# Side-chain preferences in an antibody against YybR

This site on YybR, a putative bacterial helix-turn-helix transcriptional regulator, poses a mixed chemical problem. A binder must cover aromatic and aliphatic side chains on helices while accommodating an arginine and the polar groups of an adjoining loop. None of the antibody Fv designs here has been made or tested; their structures and binding effects are all predicted.

Target sequence: MKPTNAIQAQPTIFCPVNTTLDIIGGKWKALIIYHLINGTQRFNSLQRSMAGITQRMLTLQLRELEADGLIHREVYPVIPPKVEYSLTAFGRTLLPVIYAMHAWGVAYREECERIQSTKTHE

Starting design: VH: QITLKESGPTLVKPTQTLTLTCTFSGFSLNTGFENISWIRQPPGKALEWLALIFYSDGTRNNPSLKSRLTVTKDTSKNQVVLTMTNMDPVDTATYYCARGVKPFNYDYWGQGTLVTVSS VL: DIQMTQSPSSLSTSVGDRVTITCRASQGIYKFLAWYQQKPGKAPKLLIYEASNLQSGVASRFSGSGSGTDFTFTISSLQPEDVATYFCQQTLELPTTFGQGTKLEIK

Computed backbone of the complex, before any changes:
């Protein structure tokens, strides 16, 4: 279990949502998982798919996802070395979560457009 | 309304190349949660997944047939094209295109086209 | 590749009977399993996804259960229109793979 912030002094209720946030929280990890849904990707392909991520940040995110058992890193012994990333079988169990995040994001954008359209006619 | 329909030859000779077209409507390949897959069924046998195409022209092929399969997309015509080289009588099957969601649940299928490979 | 094995290969039973078909994966697939119905000359129809979720528009007499490697498909009360071949599919990884099917007939 990853260490938690000491500011939280009362551990009387364990919330599994907190576990999920500890593992895939932040801006990039859920997006990395999303871009691996349909199979294996190289590092540069992932970086191009996520505007604004630096090489250093992507490296750190991938390392953490691998350490948590969610992605597999394969190194092929060719010259130059070929490195590919894929979801592990356990990592693929997050797909319903990623789908729900995406679906809610779509619904949110539609609600914002509805509200903005109403304001434009006022 | 989501529809898919396969078209192409129904009879090919051994060693020839098969080209099948899937014409689809009512959805787009805009996310990683949808794909169009080619799936075949030899008479009386199990379905076999062949290949898929998803957003950004990404494709995946069944490794057992990898060098024989090419999948391309023409978004201007809402068409996906399967090319399968070096056909053999064992490739005789009904060929389907189907929409995959989440991502490998196939909720809409074309009617299928029987392709017979014989001399 | 993950192999899917169905049992039985065929089944003959009476209208109103409870029908049970099983599917086994060669390795753990969590709940990433779908069930399809296929009538002669027709494309497959998705009945159940993620082991137990009924697809929209599918009759409630169809159900599924299981996780890991062992899965069960049930028709609670067989109807004449349920004569078909039923098969499972692992949806965890590519290549996605299908069971060989169970042919269901009415006595």
């Amino acid at each position: 279990m990853k260490p938690t912030n000491a500011i939280q002094a009362q551990p009387t209720i364990f919330c599994p949502v907190n576990t999920t946030l500890d593992i895939i929280g932040g801006k990039w990890k859920a997006l990395i998982i999303y871009h691996l849904i349909n199979g294996t990707q190289r590092f540069n392909s992932l970086q191009r798919s996520m505007a604004g991520i630096t090489q250093r940040m992507l490296t750190l995110q991938l390392r953490e996802l691998e350490a948590d058992g969610l992605i597999h890193r394969e190194v092929y012994p060719v010259i130059p070395p070929k490195v590919e990333y894929s979801l592990t079988a356990f990592g693929r169990t997050l797909l319903p979560v990623i789908y729900a995040m995406h679906a809610w994001g779509v619904a949110y954008r539609e609600e914002c457009e509805r509200i903005q359209s109403t304001k434009t006619h006022e | 309304q989501i529809t898919l329909k396969e078209s192409g030859p129904t009879l090919v000779k051994p060693t020839q190349t098969l080209t099948l077209t899937c014409t689809f409507s009512g959805f787009s390949l805009n996310t990683g949660f949808e794909n169009i897959s080619w799936i075949r069924q030899p008479p009386g046998k199990a379905l076999e997944w062949l290949a898929l195409i998803f957003y950004s022209d990404g494709t995946r092929n069944n490794p057992s047939l990898k060098s024989r399969l090419t999948v391309t997309k023409d978004t201007s015509k809402n068409q996906v094209v399967l090319t399968m080289t070096n056909m053999d009588p064992v490739d005789t099957a009904t060929y389907y295109c189907a929409r995959g969601v989440k991502p490998f649940n196939y909720d809409y299928w074309g009617q299928g086209t029987l392709v017979t490979v014989s001399s | 590749d993950i192999q899917m094995t169905q049992s039985p290969s065929s089944l003959s039973t009476s209208v109103g009977d409870r029908v049970t078909i099983t599917c086994r994966a060669s390795q753990g697939i969590y709940k990433f399993l779908a069930w399809y119905q296929q009538k002669p000359g027709k494309a497959p129809k998705l009945l159940i996804y993620e082991a137990s979720n009924l697809q929209s528009g599918v009759a409630s007499r169809f159900s599924g259960s299981g996780s890991g490697t062992d899965f069960t498909f049930t028709i609670s009360s067989l109807q004449p229109e349920d004569v078909a071949t039923y098969f499972c599919q692992q949806t965890l990884e590519l290549p996605t793979t299908f069971g060989q099917g169970t042919k269901l007939e009415i006595k």

Numbering is sequential along each chain, and antibody residues are marked heavy or light. Each trial mutates the working design, the best so far, and is compared with it.

## 1. Heavy N35W/Y55L

Heavy N35 in CDR-H1 grazes target N38, and heavy Y55 in CDR-H2 hydrogen-bonds to target H35. What N35W/Y55L does to predicted binding is reduce it sharply. The variant has no reliable bound pose. Tryptophan may crowd a space suited to a small residue, and leucine cannot form the hydrogen bond, but the two effects are not separated.

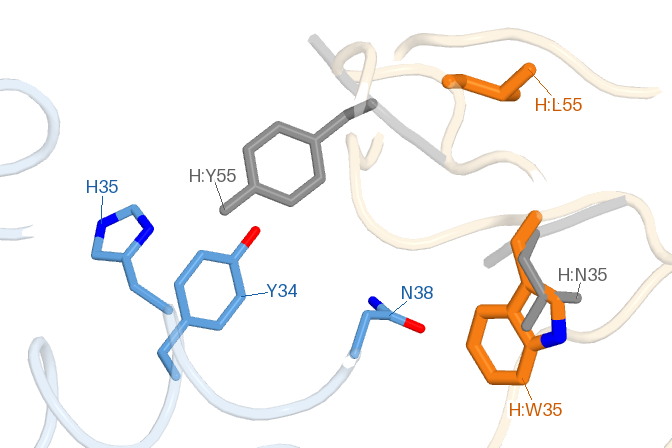
Heavy N35W/Y55L is overlaid on the earlier pose, with old side chains gray, new ones orange and target Y34, H35 and N38 blue. Throughout, dashed lines are the polar contacts of just the one model drawn; a bond that most other predictions lack is treated as absent in the text.

## 2. Heavy G32F/E34I

In CDR-H1, the heavy G32 backbone hydrogen-bonds to target Y34 and N38, while heavy E34 has no consistent partner on the target. Under G32F/E34I, predicted affinity goes down. The antibody's placement becomes uncertain, so contacts offer no explanation, although either hydrophobic replacement might reshape the loop.

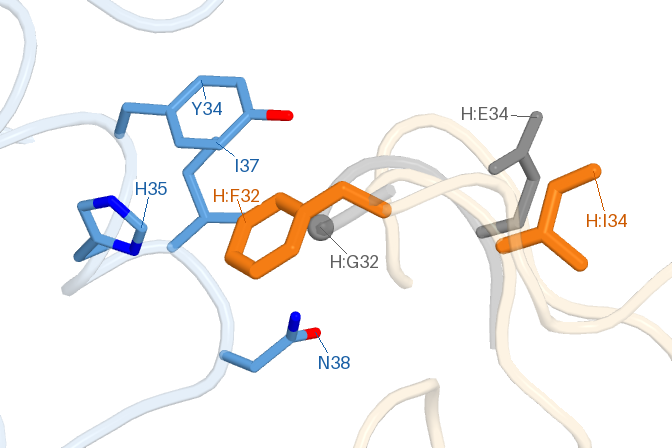
Heavy G32F/E34I is shown with target Y34, H35, I37 and N38.

## 3. Light L92E

Light L92 in CDR-L3 rests against target R92 and hydrogen-bonds to it through the backbone. The prediction for L92E is severely impaired binding, and no dependable pose emerges. Although glutamate could in principle pair with arginine, this position probably benefits more from nonpolar contact with the arginine's hydrocarbon stem.

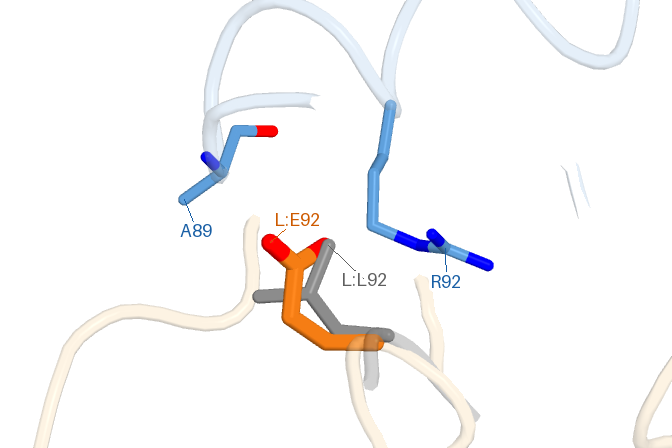
Light L92E is overlaid on the earlier pose beside target A89 and R92.

## 4. Heavy T31S/light L92F

Heavy T31 in CDR-H1 brushes target Y34 and H102, and light L92 lies against target R92. The T31S/L92F variant gives a large loss of predicted affinity. Its binding geometry is unresolved. A rigid ring may fit less well than leucine beside the arginine, though the serine could also contribute.

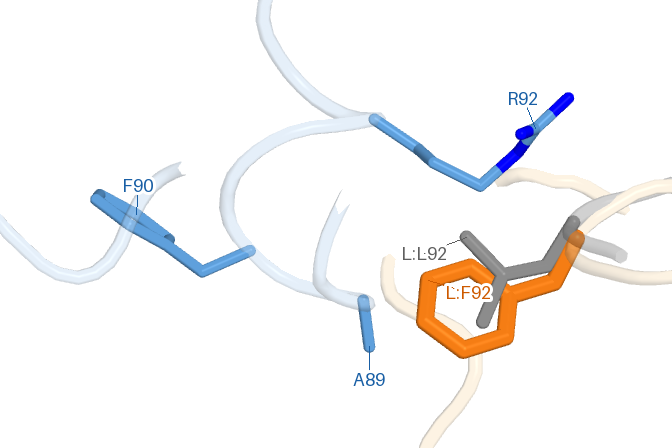
Light L92F is overlaid on the earlier pose near target A89, F90 and R92.

## 5. Light F32Y/L92P

Light F32 in CDR-L1 covers target R92 and T93, sharing the arginine with light L92. The main point about F32Y/L92P is that it greatly weakens the modelled interaction. No trustworthy pose results. Proline may distort a backbone that bonds to the target, or the tyrosine hydroxyl may be hard to accommodate.

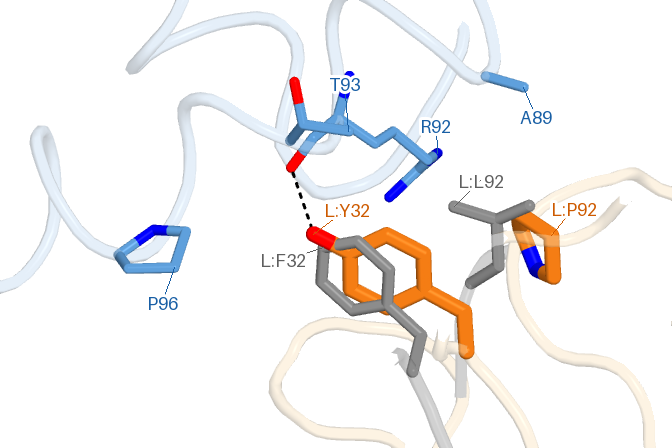
Light F32Y/L92P appears with target A89, R92, T93 and P96.

## 6. Heavy T31N

Heavy T31 makes only glancing contact with target Y34 and H102. In the case of T31N, predicted binding improves, and the mutation enters the working design. Asparagine touches the same two residues just as lightly, so the contacts do not explain the gain. An effect on loop conformation is possible.

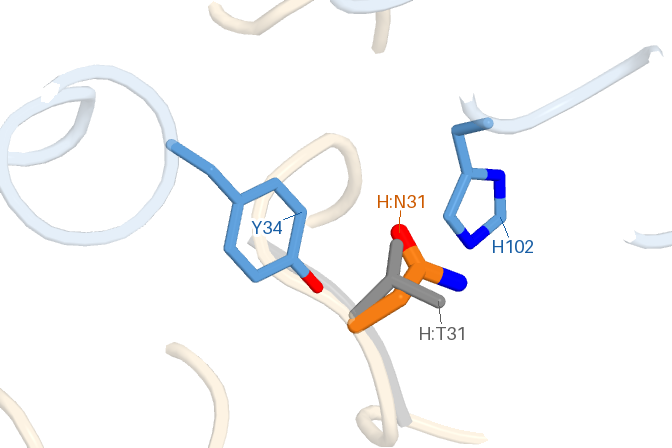
Heavy T31N is shown beside target Y34 and H102.

## 7. Heavy G32P/light L92F

Heavy G32 makes backbone hydrogen bonds to target Y34 and N38, and light L92 contacts target R92. The effect of G32P/L92F on computed binding is to reduce it steeply, leaving no well-defined pose. Proline removes a backbone NH and restricts the loop, which could disrupt those bonds. However, light L92F also accompanies the large loss in trial 4, so proline's share is unknown.

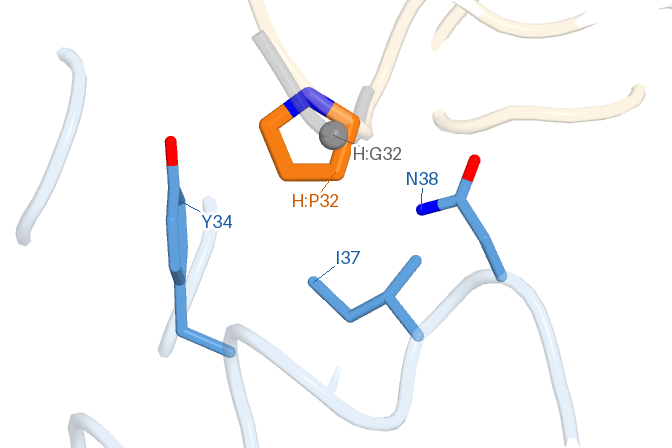
Heavy G32P appears with target Y34, I37 and N38.

## 8. Heavy L52H/K102R

Heavy L52 in CDR-H2 just reaches target N38, while heavy K102 in CDR-H3 lies against target Y99. Under L52H/K102R, expected affinity rises, and both mutations are carried forward.

Histidine meets target N38 and hydrogen-bonds to its backbone, while arginine keeps the contact with target Y99. Heavy P103 also gains contact with target N38. A polar ring plausibly suits this loop better than leucine, and arginine's flat charged group can sit well against tyrosine, but neither mutation is tested alone.

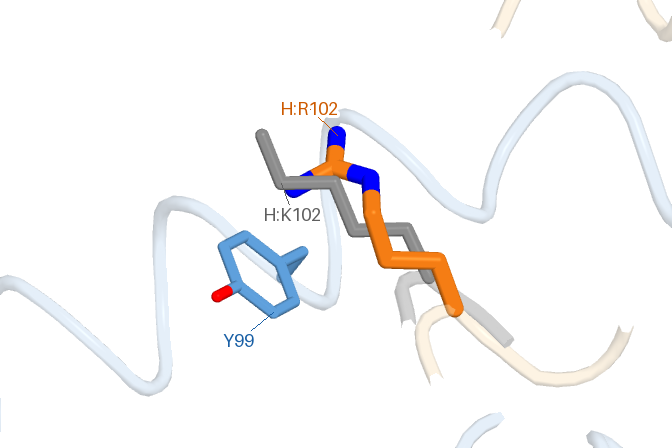
Heavy K102R is shown with target Y99.

## 9. Heavy G32L/S56N

Heavy G32 holds target Y34 and N38 through its backbone, and heavy S56 in CDR-H2 skims target Q41. For G32L/S56N, the prediction is essentially unaltered binding, so the working design stays as it is.

Leucine keeps both backbone bonds and adds packing against target Y34, H35 and I37, while heavy N56 makes no lasting contact. Hydrogen bonds to target N38 rearrange: heavy E34 and N35 lose theirs, heavy H52 shifts from its backbone to its side chain, and heavy R60 gains one to its backbone. These gains and losses may cancel.

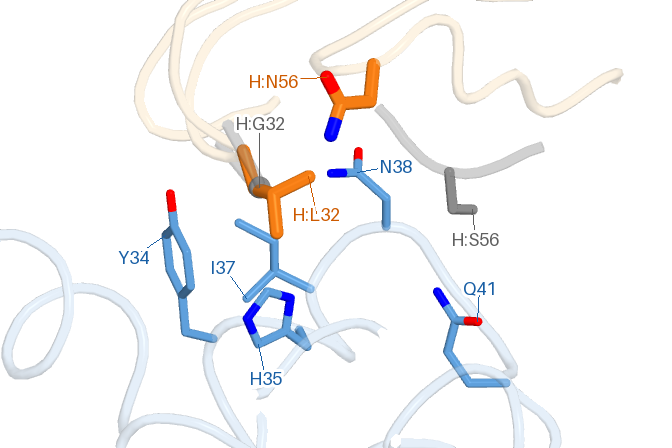
Heavy G32L/S56N appears with target Y34, H35, I37, N38 and Q41.

## 10. Heavy G32V/light Y30Q

Heavy G32 bonds to target Y34 and N38, while light Y30 in CDR-L1 leans on target F90 and T93. The G32V/Y30Q variant shows a large drop in predicted affinity and cannot be placed with confidence. Glutamine may be a poor substitute for an aromatic ring against that helix, and the β-branched valine may strain CDR-H1.

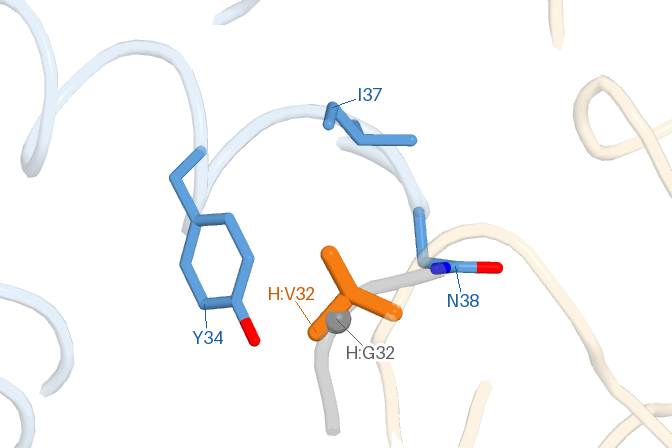
Heavy G32V is shown near target Y34, I37 and N38.

## 11. Light L94V

Light L94 in CDR-L3 has marginal contact with target N38. The point to note about L94V is that it leaves the predicted interaction about as strong as before, and it is not retained. Valine has no steady target contact, and packing is lost between heavy H52 and target N38 and between heavy F104 and target R92. These contacts appear to contribute little.

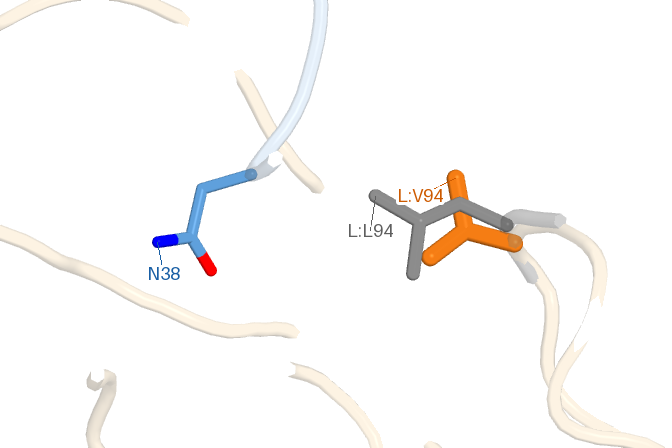
Light L94V appears with target N38.

## 12. Heavy G32L/Y55E

Heavy G32 bonds to target Y34 and N38, and heavy Y55 both packs against and hydrogen-bonds to target H35. As for G32L/Y55E, modelled binding improves, and both mutations join the working design.

Leucine preserves the backbone bonds and covers target Y34 and H35, whereas glutamate only grazes target Y34. The bonds around target N38 rearrange as in trial 9. Because heavy G32L brings no net gain there, leucine cannot take sole credit. It may fit better once the tyrosine leaves target H35, or the added charge may help.

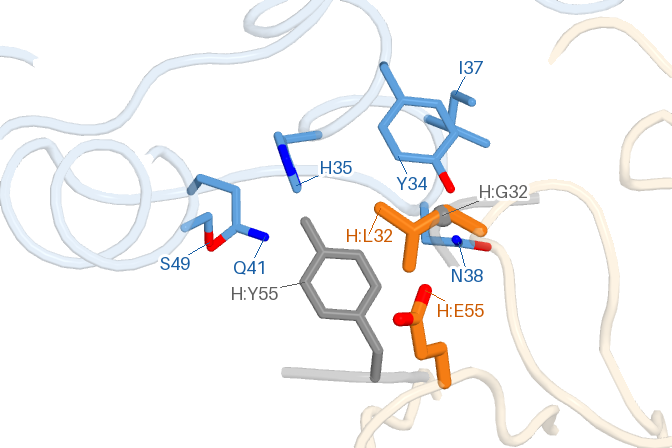
Heavy G32L/Y55E is shown with target Y34, H35, I37, N38, Q41 and S49.

## 13. Heavy L32H/light F32Q

Heavy L32 sits against target Y34 and H35, and light F32 spans target R92, T93 and P96. What L32H/F32Q does to expected binding is reduce it greatly.

Histidine retains leucine's contacts, reaches target I37 and hydrogen-bonds to target H35. Glutamine merely brushes target T93 and P96, although light E50 gains contact with that proline. Loss of the light-chain ring is the likelier cause, though a cost of burying histidine cannot be excluded.

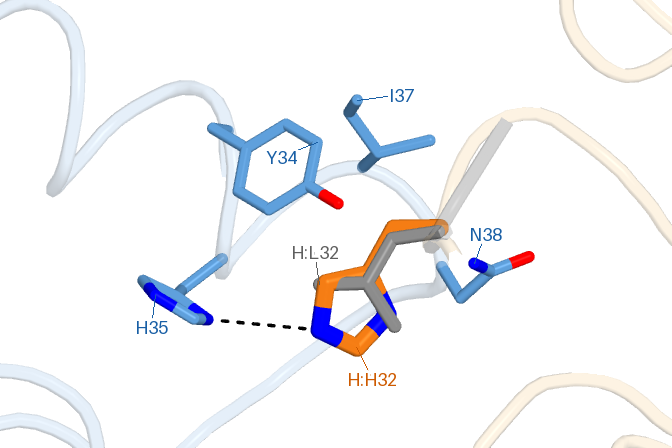
Heavy L32H appears with target Y34, H35, I37 and N38.

## 14. Light F32S/E93W

Light F32 covers target R92, T93 and P96, while light E93 in CDR-L3 lightly touches the arginine. Under F32S/E93W, computed affinity falls.

Serine has no stable contact, whereas tryptophan lies across target T88, A89 and R92. Heavy L32 loses its hydrogen bond to target N38, and heavy R60 its bond to the target T40 backbone. The new aromatic contact apparently does not make up for these losses.

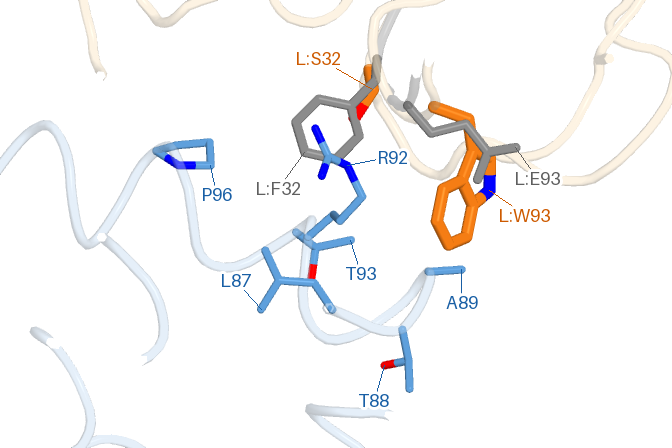
Light F32S/E93W is shown with target L87, T88, A89, R92, T93 and P96.

## Final design and target preferences

The best design is that of trial 12, carrying heavy T31N/G32L/L52H/Y55E/K102R with an unchanged light chain. It is predicted to bind far better than the start, and its interface is modelled with confidence.

Final design: VH: QITLKESGPTLVKPTQTLTLTCTFSGFSLNNLFENISWIRQPPGKALEWLAHIFESDGTRNNPSLKSRLTVTKDTSKNQVVLTMTNMDPVDTATYYCARGVRPFNYDYWGQGTLVTVSS VL: DIQMTQSPSSLSTSVGDRVTITCRASQGIYKFLAWYQQKPGKAPKLLIYEASNLQSGVASRFSGSGSGTDFTFTISSLQPEDVATYFCQQTLELPTTFGQGTKLEIK

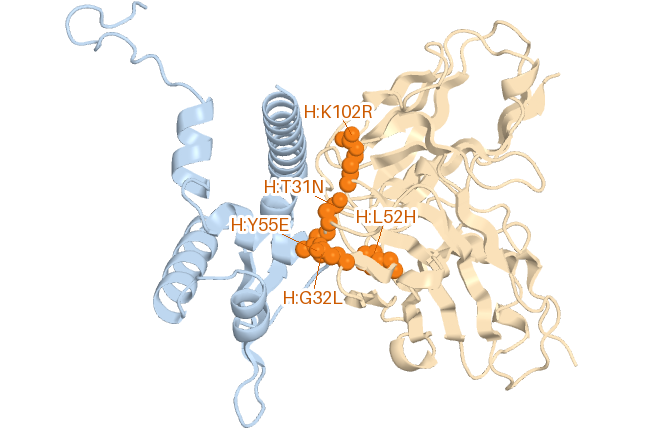
The final complex shows the target in pale blue and the antibody in pale orange, with side chains that differ from the start as orange spheres.

Along the target helix from A89 to P96, the predictions favor aromatic rings at light Y30 and F32 and an aliphatic side chain at light L92. On the heavy chain, F33, which is never varied, spans target Y34, I37, I98, Y99 and H102, supported by heavy L32, R102 and P103. The target loop is met by the hydrogen-bonding side chains of heavy H52 and R60, with heavy F54 packed against target N38. Asparagine is preferred to threonine at heavy 31, while heavy L52H/K102R and G32L/Y55E are supported only as pairs.

The predictions most directly disfavor glutamate at light 92. Paired mutations also argue, less certainly, against phenylalanine or proline there, polar replacements for the light-chain rings, proline, valine or phenylalanine at heavy 32, and tryptophan at heavy 35. Overall, they favor nonpolar packing over the helices and hydrogen-bond partners for the loop around target N38.